Researcher: The target is a DUF5004 domain-containing protein from Sphingobacterium.

Target sequence: MLKKLLVIGFCISLMSCNDDSVVNPLDVKQTVASELKNTVWTPTYAASNESGTHVREDVSKAYFSKVKFVDDVVELTARSGGVVRYGYDITNADNATSIPDPLQITVKTNYANLIFTVPRNYSDMEMYLKIKEDAPLFYEARYQK

Starting minibinder: MDKILSFIEKLIKILEKEIEENPEFREDLEKLRKEAIKIKEKYENGEDVLDDLYKVLFKLFSILPGVVEGGAEEVFSQ

Predicted structure:
């Protein structure tokens, strides 16, 4: 009985103290996810950057022919047409007081990290690949809606 | 048994198979097979090849994601 009353009162207090929509990083991430939802991106530029040598690649060989955001996941379409799905995180919003510009979105695959950079107006999307957080980039691409 | 060498050799065999089965990607898959052979040579010479191997796996994943699902994590997470 007393334990249930304390929980109810505590929850009301926490909601009042923590409900700052301007400062709440969760609201920022939810807003961005809603704006990304159902957007479909196709490549316009690709380049390898292995061992510091920058080489423009054929866009038809871009590592993903399509990138689609669906709620809390991103769908990556391989060149064969196979679709893989990963969770994504808006990594520069973790402590944000407003929606960042540009947005930084990270997707951790089994083999490499995909880092998307998207201006606040969603005009384009850049993708960079790293094997691990501190490794140099080995690939970059640009996408349009 | 040497898990890394065994994995590289398995990857080369998988690439040989997929080249035969996927003629529309043959040139790209042949490049990956040659890269995997170079990785094997580097490994046999005592070089660290882990990053090189993940790059080949990611490239293969970007073409034929079903082929590489789960294999590398099993080897390298042990």
């Amino acid at each position: 009985m007393l334990k249930k009353l304390l929980v109810i009162g505590f929850c009301i207090s926490l909601m009042s103290c923590n409900d700052d929509s301007v400062v709440n990083p969760l609201d920022v991430k939810q807003t961005v996810a809603s704006e990304l939802k159902n957007t479909v991106w196709t490549p316009t530029y690709a380049a390898s950057n292995e061992s510091g040598t920058h080489v423009r690649e054929d866009v038809s060989k871009a590592y993903f022919s399509k990138v689609k955001f669906v709620d809390d996941v991103v769908e990556l379409t391989a060149r064969s047409g196979g679709v893989v799905r990963y969770g994504y995180d808006i990594t520069n919003a973790d402590n944000a007081t407003s929606i960042p510009d540009p947005l930084q979105i990270t997707v951790k695959t089994n083999y490499a990290n995909l880092i998307f950079t998207v201006p606040r107006n969603y005009s384009d999307m850049e993708m960079y690949l790293k094997i691990k957080e501190d490794a140099p980039l080995f690939y970059e691409a640009r996408y349009q809606k | 048994m040497d898990k890394i060498l065994s994995f590289i050799e398995k990857l080369i065999k998988i690439l040989e198979k997929e080249i035969e089965e996927n003629p529309e990607f043959r040139e790209d898959l042949e490049k990956l097979r040659k890269e995997a052979i170079k990785i094997k040579e580097k490994y046999e010479n005592g070089e660290d090849v882990l990053d090189d191997l993940y790059k080949v796996l990611f490239k293969l994943f970007s073409i034929l994601p079903g082929v590489v699902e789960g294999g590398a994590e099993e080897v390298f997470s042990q």

Modeller: All structures and binding effects here are computed predictions, not experimental measurements.

Researcher: The first trial is Tyr54Val/Ser62Leu, in the binder's third helix. Tyr54 rests against the target's Tyr111 and Ile131. Ser62 touches the target's Tyr63 and makes a backbone hydrogen bond with its Arg79. What happens?

Modeller: Predicted affinity falls sharply, so the start remains the running best. Val54 reaches only Ile131, while Leu62 meets the target's Tyr63 and Phe64 but loses the backbone bond. The binder's Phe58 loses those same two rings, and its Asp28 loses a salt bridge to the target's Lys61. The bulkier leucine may displace its neighbours, though either mutation could be responsible.

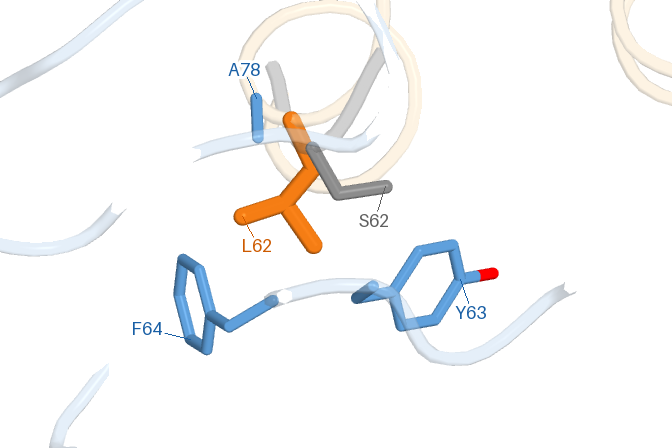
Ser62Leu near the target's Tyr63, Phe64 and Ala78, with the old side chain gray, the new one orange and target residues blue. Each close-up shows one of several predicted models, with close polar atoms joined by dashes; the discussion ignores those that don't recur across predictions.

Researcher: What about Asp28Met, in the binder's second helix? The aspartate forms salt bridges with the target's Lys61 and Arg79.

Modeller: It is inferior by the score and is dropped. Methionine lies against Arg79 but makes neither salt bridge. A neutral side chain is probably a poor partner for two positive charges.

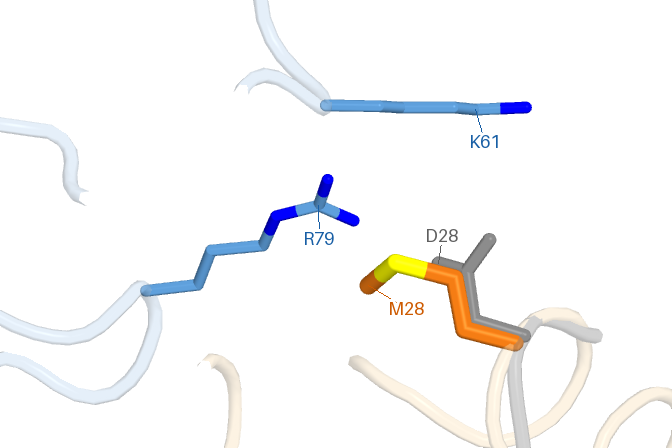
Asp28Met with the target's Lys61 and Arg79.

Researcher: How does Tyr54Ile fare, replacing the binder ring that contacts the target's Tyr111 and Ile131?

Modeller: Predicted affinity is about level, and the running best stays. Isoleucine keeps both partners, although the binder's Val68 no longer leans on Tyr111. The ring and hydroxyl seem dispensable here.

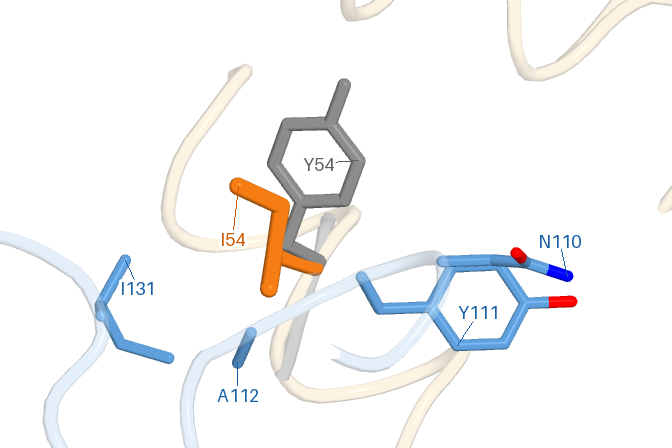
Tyr54Ile among the target's Asn110, Tyr111, Ala112 and Ile131.

Researcher: And Tyr54Leu, at that same spot against the target's Tyr111 and Ile131?

Modeller: The score is essentially unchanged, so tyrosine remains. Leucine also reaches both residues, suggesting that this surface accepts several nonpolar shapes.

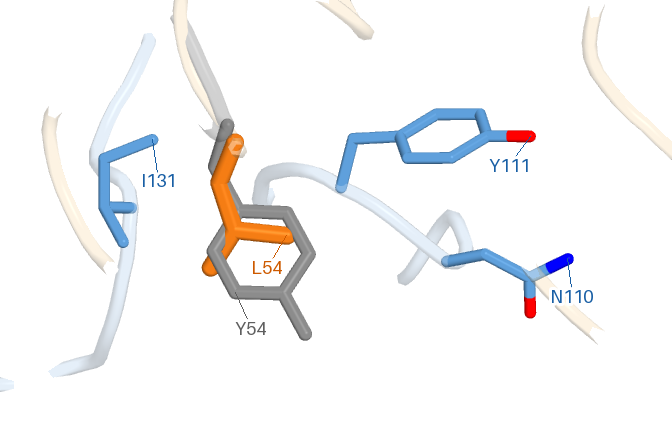
Tyr54Leu beside the target's Asn110, Tyr111 and Ile131.

Researcher: Phe25, in a binder loop, lies against the target's Arg79 and Ser80. What does Phe25Asn do?

Modeller: It is predicted to impair binding and is not kept. Asparagine only grazes Arg79 and leaves Ser80. An aromatic ring offers arginine a broad face to lie on, which a small amide probably cannot replace.

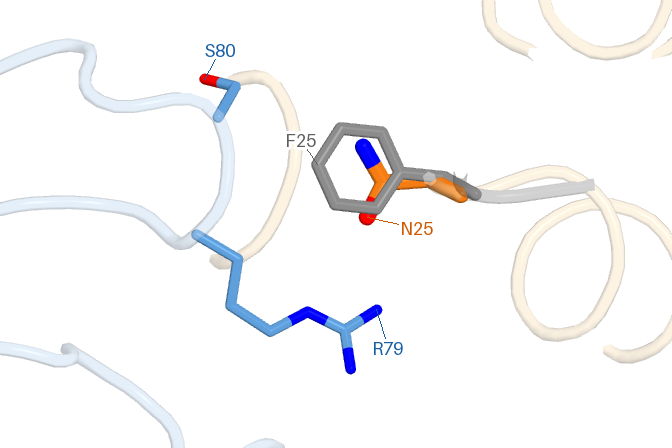
Phe25Asn with the target's Arg79 and Ser80.

Researcher: Consider Phe25Asp/Asp28Glu. The binder's Phe25 covers the target's Arg79 and Ser80, and Asp28 pairs with the target's Lys61 and Arg79.

Modeller: The pair is far inferior by the score, and we keep the start. Asp25 gains a salt bridge to Arg79, and Glu28 retains both of its bridges, but the ring's packing is gone. That loss is a plausible cause, given the asparagine result, although the longer acid at 28 may contribute.

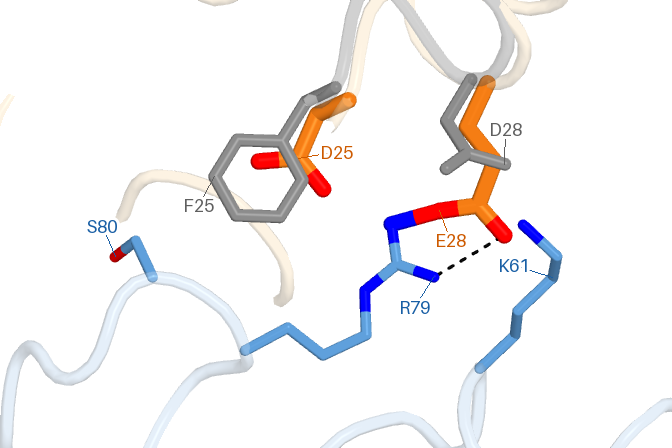
Phe25Asp/Asp28Glu with the target's Lys61, Arg79 and Ser80.

Researcher: What if Asp28Phe replaces the binder's acid between the target's Lys61 and Arg79?

Modeller: Predicted affinity falls, so aspartate stays. The ring finds the target's Tyr63, but both salt bridges disappear. As with methionine, a new nonpolar contact apparently does not repay the lost charge pairing.

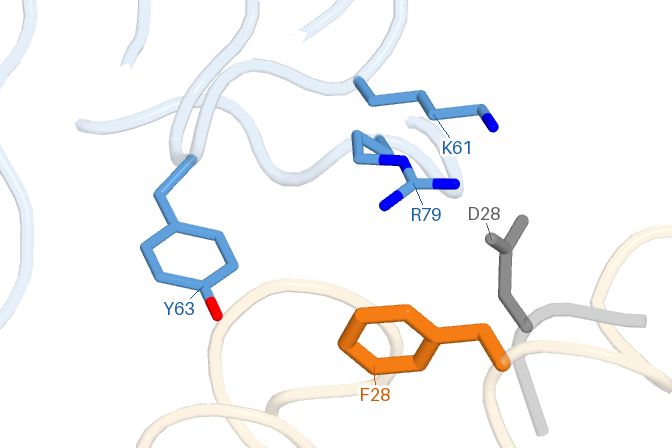
Asp28Phe near the target's Lys61, Tyr63 and Arg79.

Researcher: The binder's Phe61, in the third helix, touches the target's Phe64, Val84, Tyr86 and Tyr111. How does Phe61Asn compare?

Modeller: It is predicted to improve binding and becomes the running best. Asparagine keeps only Tyr111, and the binder's Val68 loses its packing against that residue. The contacts do not explain the gain. Perhaps the large ring fits poorly despite its many neighbours.

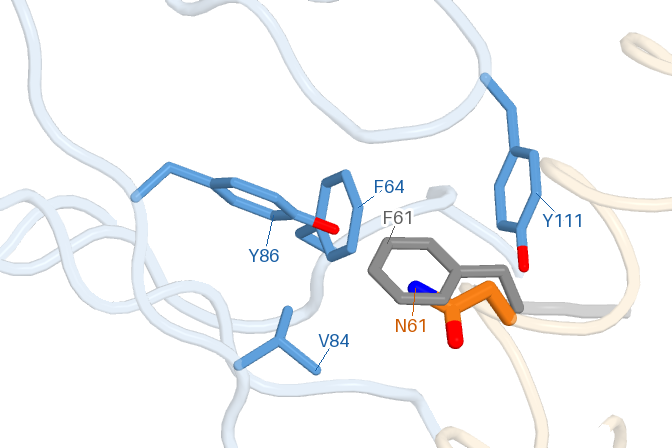
Phe61Asn among the target's Phe64, Val84, Tyr86 and Tyr111.

Researcher: On that design, what comes of Tyr54Arg/Ala72Gly? Tyr54 contacts the target's Tyr111 and Ile131, while Ala72, in a binder loop, just brushes Tyr111.

Modeller: Predicted affinity rises, and both mutations join Asn61 in the running best. Arg54 keeps both partners, presumably through its long hydrocarbon stem. Gly72 has no lasting target contact, and the binder's Asn61 slips away from Tyr111. Arginine may suit the aromatic neighbour, or glycine may free the loop, but neither can be credited separately.

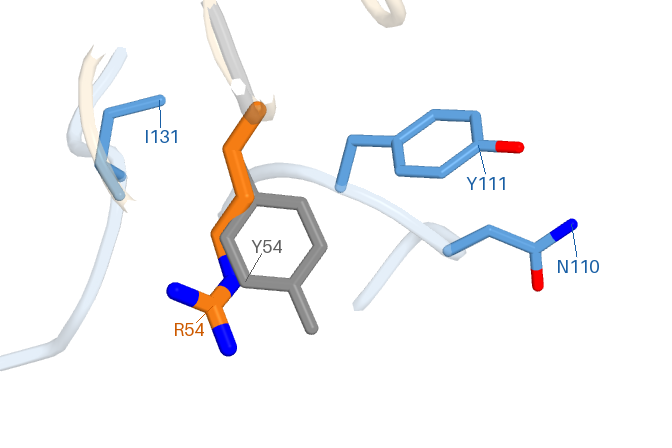
Tyr54Arg beside the target's Asn110, Tyr111 and Ile131.

Researcher: What does Phe25Asn do in this background, where the binder's ring still sits on the target's Arg79 and Ser80?

Modeller: It is predicted to impair binding severely, and phenylalanine stays. Asn25 now hydrogen-bonds to Arg79, and the binder's Glu27 gains a salt bridge to the target's Lys61. Even together, these polar contacts seem unable to substitute for the ring.

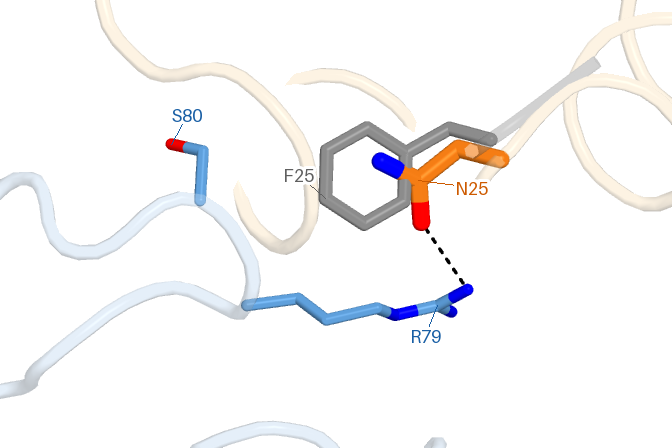
Phe25Asn beside the target's Arg79 and Ser80.

Researcher: Arg54Glu reverses the charge of the binder residue lying on the target's Tyr111 and Ile131. What is the result?

Modeller: That variant is inferior by the score, so arginine is retained. Glutamate touches Tyr111 but loses Ile131. Tyrosine, isoleucine, leucine and arginine all reach both, so spanning the pair may matter, although an effect of charge cannot be excluded.

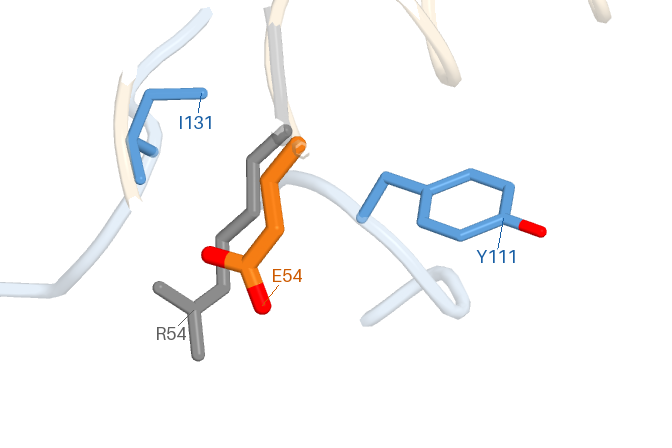
Arg54Glu with the target's Tyr111 and Ile131.

Researcher: What about Phe58Tyr/Ser62Pro, in the binder's third helix? Phe58 nestles among the target's Tyr63, Phe64, Ala112, Leu114 and Leu129. Ser62 touches that Tyr63 and has its backbone bond to the target's Arg79.

Modeller: Predicted affinity falls steeply, and the pair is discarded. The model cannot place this binder reliably, so its contacts are unknown. Tyrosine might push a hydroxyl into a nonpolar pocket, while proline lacks a backbone NH and can distort a helix. Either could account for the result.

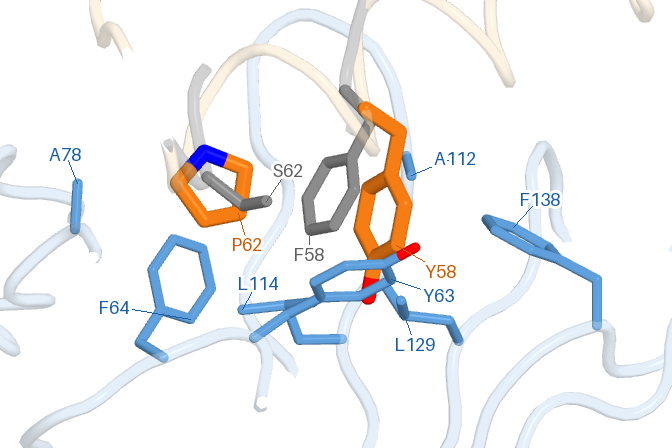
Phe58Tyr/Ser62Pro laid onto the earlier design's pose, with the target's Tyr63, Phe64, Ala78, Ala112, Leu114, Leu129 and Phe138.

Researcher: How does Phe25Tyr fare, adding a hydroxyl to the binder's ring on the target's Arg79 and Ser80?

Modeller: It is about equal by the score, leaving the running best as it is. Tyrosine preserves both contacts and adds a hydrogen bond to the backbone of Arg79. The ring appears to be what counts, with the extra bond adding little.

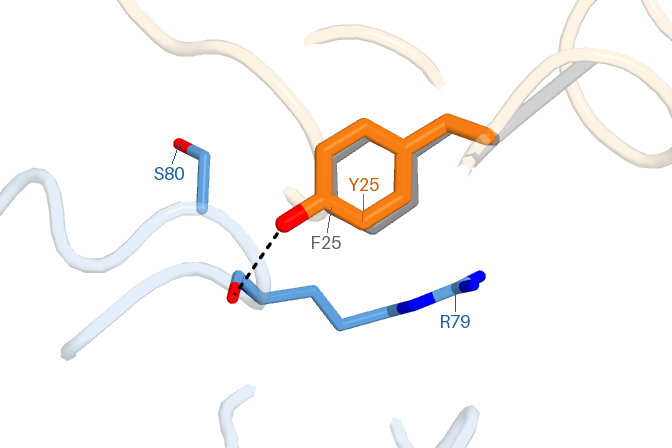
Phe25Tyr with the target's Arg79 and Ser80.

Researcher: The binder's Asn61 now makes only a faint contact with the target's Ala78. What does Asn61Glu do?

Modeller: It is superior by the score and becomes the running best. Glutamate rests against the target's Val84 and Tyr111 and hydrogen-bonds to its Tyr86. Elsewhere, the binder's Phe58 regains Tyr111, its Leu64 settles on the target's Ser80, and its Gly71 backbone bonds to Tyr111. The extra length probably lets a polar tip reach the Tyr86 hydroxyl without the bulk of phenylalanine.

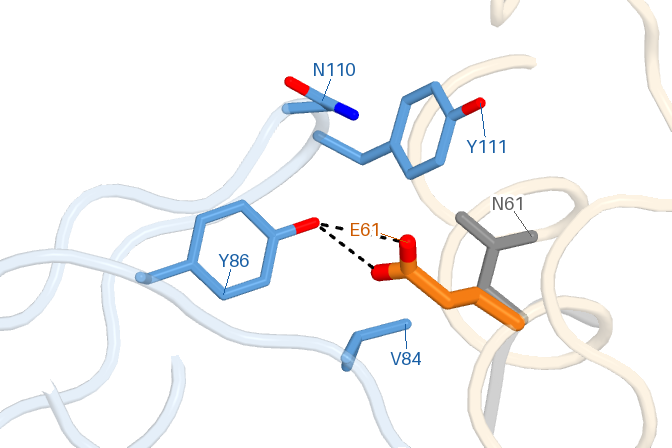
Asn61Glu among the target's Val84, Tyr86, Asn110 and Tyr111.

Researcher: What about Leu64Gln, at the binder loop residue resting on the target's Ser80?

Modeller: Predicted affinity hardly moves, and leucine is kept. Glutamine trades the packing for a hydrogen bond to Ser80. That small polar residue seems to accept either kind of partner.

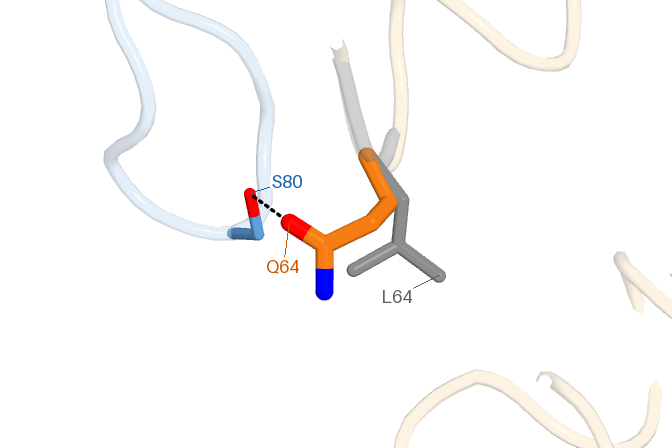
Leu64Gln with the target's Ser80.

Researcher: And Gly71Leu? This binder loop glycine hydrogen-bonds through its backbone to the target's Tyr111.

Modeller: The mutation is predicted to impair binding and is left out. Leu71 holds no consistent target contact, and the binder's Leu64 comes off the target's Ser80. Glycine may permit a loop shape that leucine disfavours.

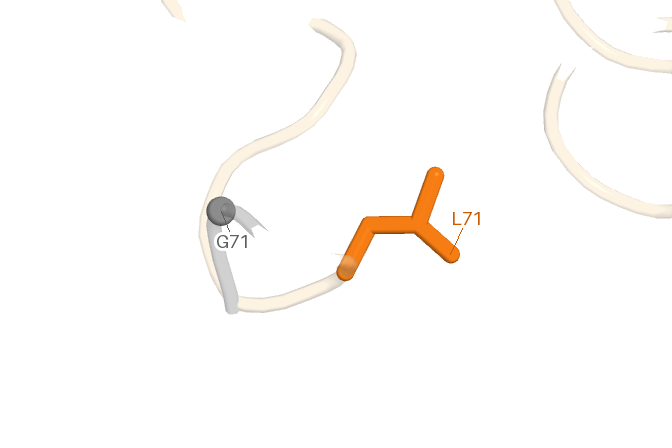
Gly71Leu with the old binder laid onto the new pose, and no target residue close enough to be drawn.

Researcher: Which design is best overall?

Modeller: The one carrying Tyr54Arg/Phe61Glu/Ala72Gly relative to the start. It is far superior by the score, and its interface is predicted with confidence.

Final sequence: MDKILSFIEKLIKILEKEIEENPEFREDLEKLRKEAIKIKEKYENGEDVLDDLRKVLFKLESILPGVVEGGGEEVFSQ

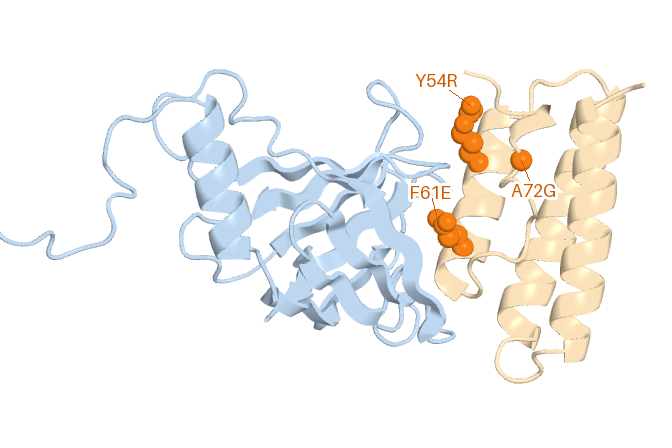
The whole final complex, with the target pale blue, the binder pale orange and side chains that differ from the start as orange spheres.

Researcher: So what does this target want from a binder?

Modeller: Around the target's Lys61, Arg79 and Ser80, the predictions favor an aromatic ring at binder position 25, either phenylalanine or tyrosine, and aspartate at 28. Avoid small polar residues at 25 and nonpolar ones at 28, even when they bring new contacts.

Along the binder's third helix, they favor glutamate at 61, reaching the target's Tyr86, over asparagine, and both over phenylalanine. Position 54 seems to need a side chain spanning the target's Tyr111 and Ile131. Arginine, which arrives together with Gly72, serves well, whereas glutamate does not. Phe58 in the nonpolar pocket and Ser62 with its backbone bond are best preserved, although the evidence comes only from paired mutations.

In the following binder loop, position 64 tolerates leucine or glutamine, while the predictions favor glycine over bulky leucine at 71, where the backbone meets the target's Tyr111.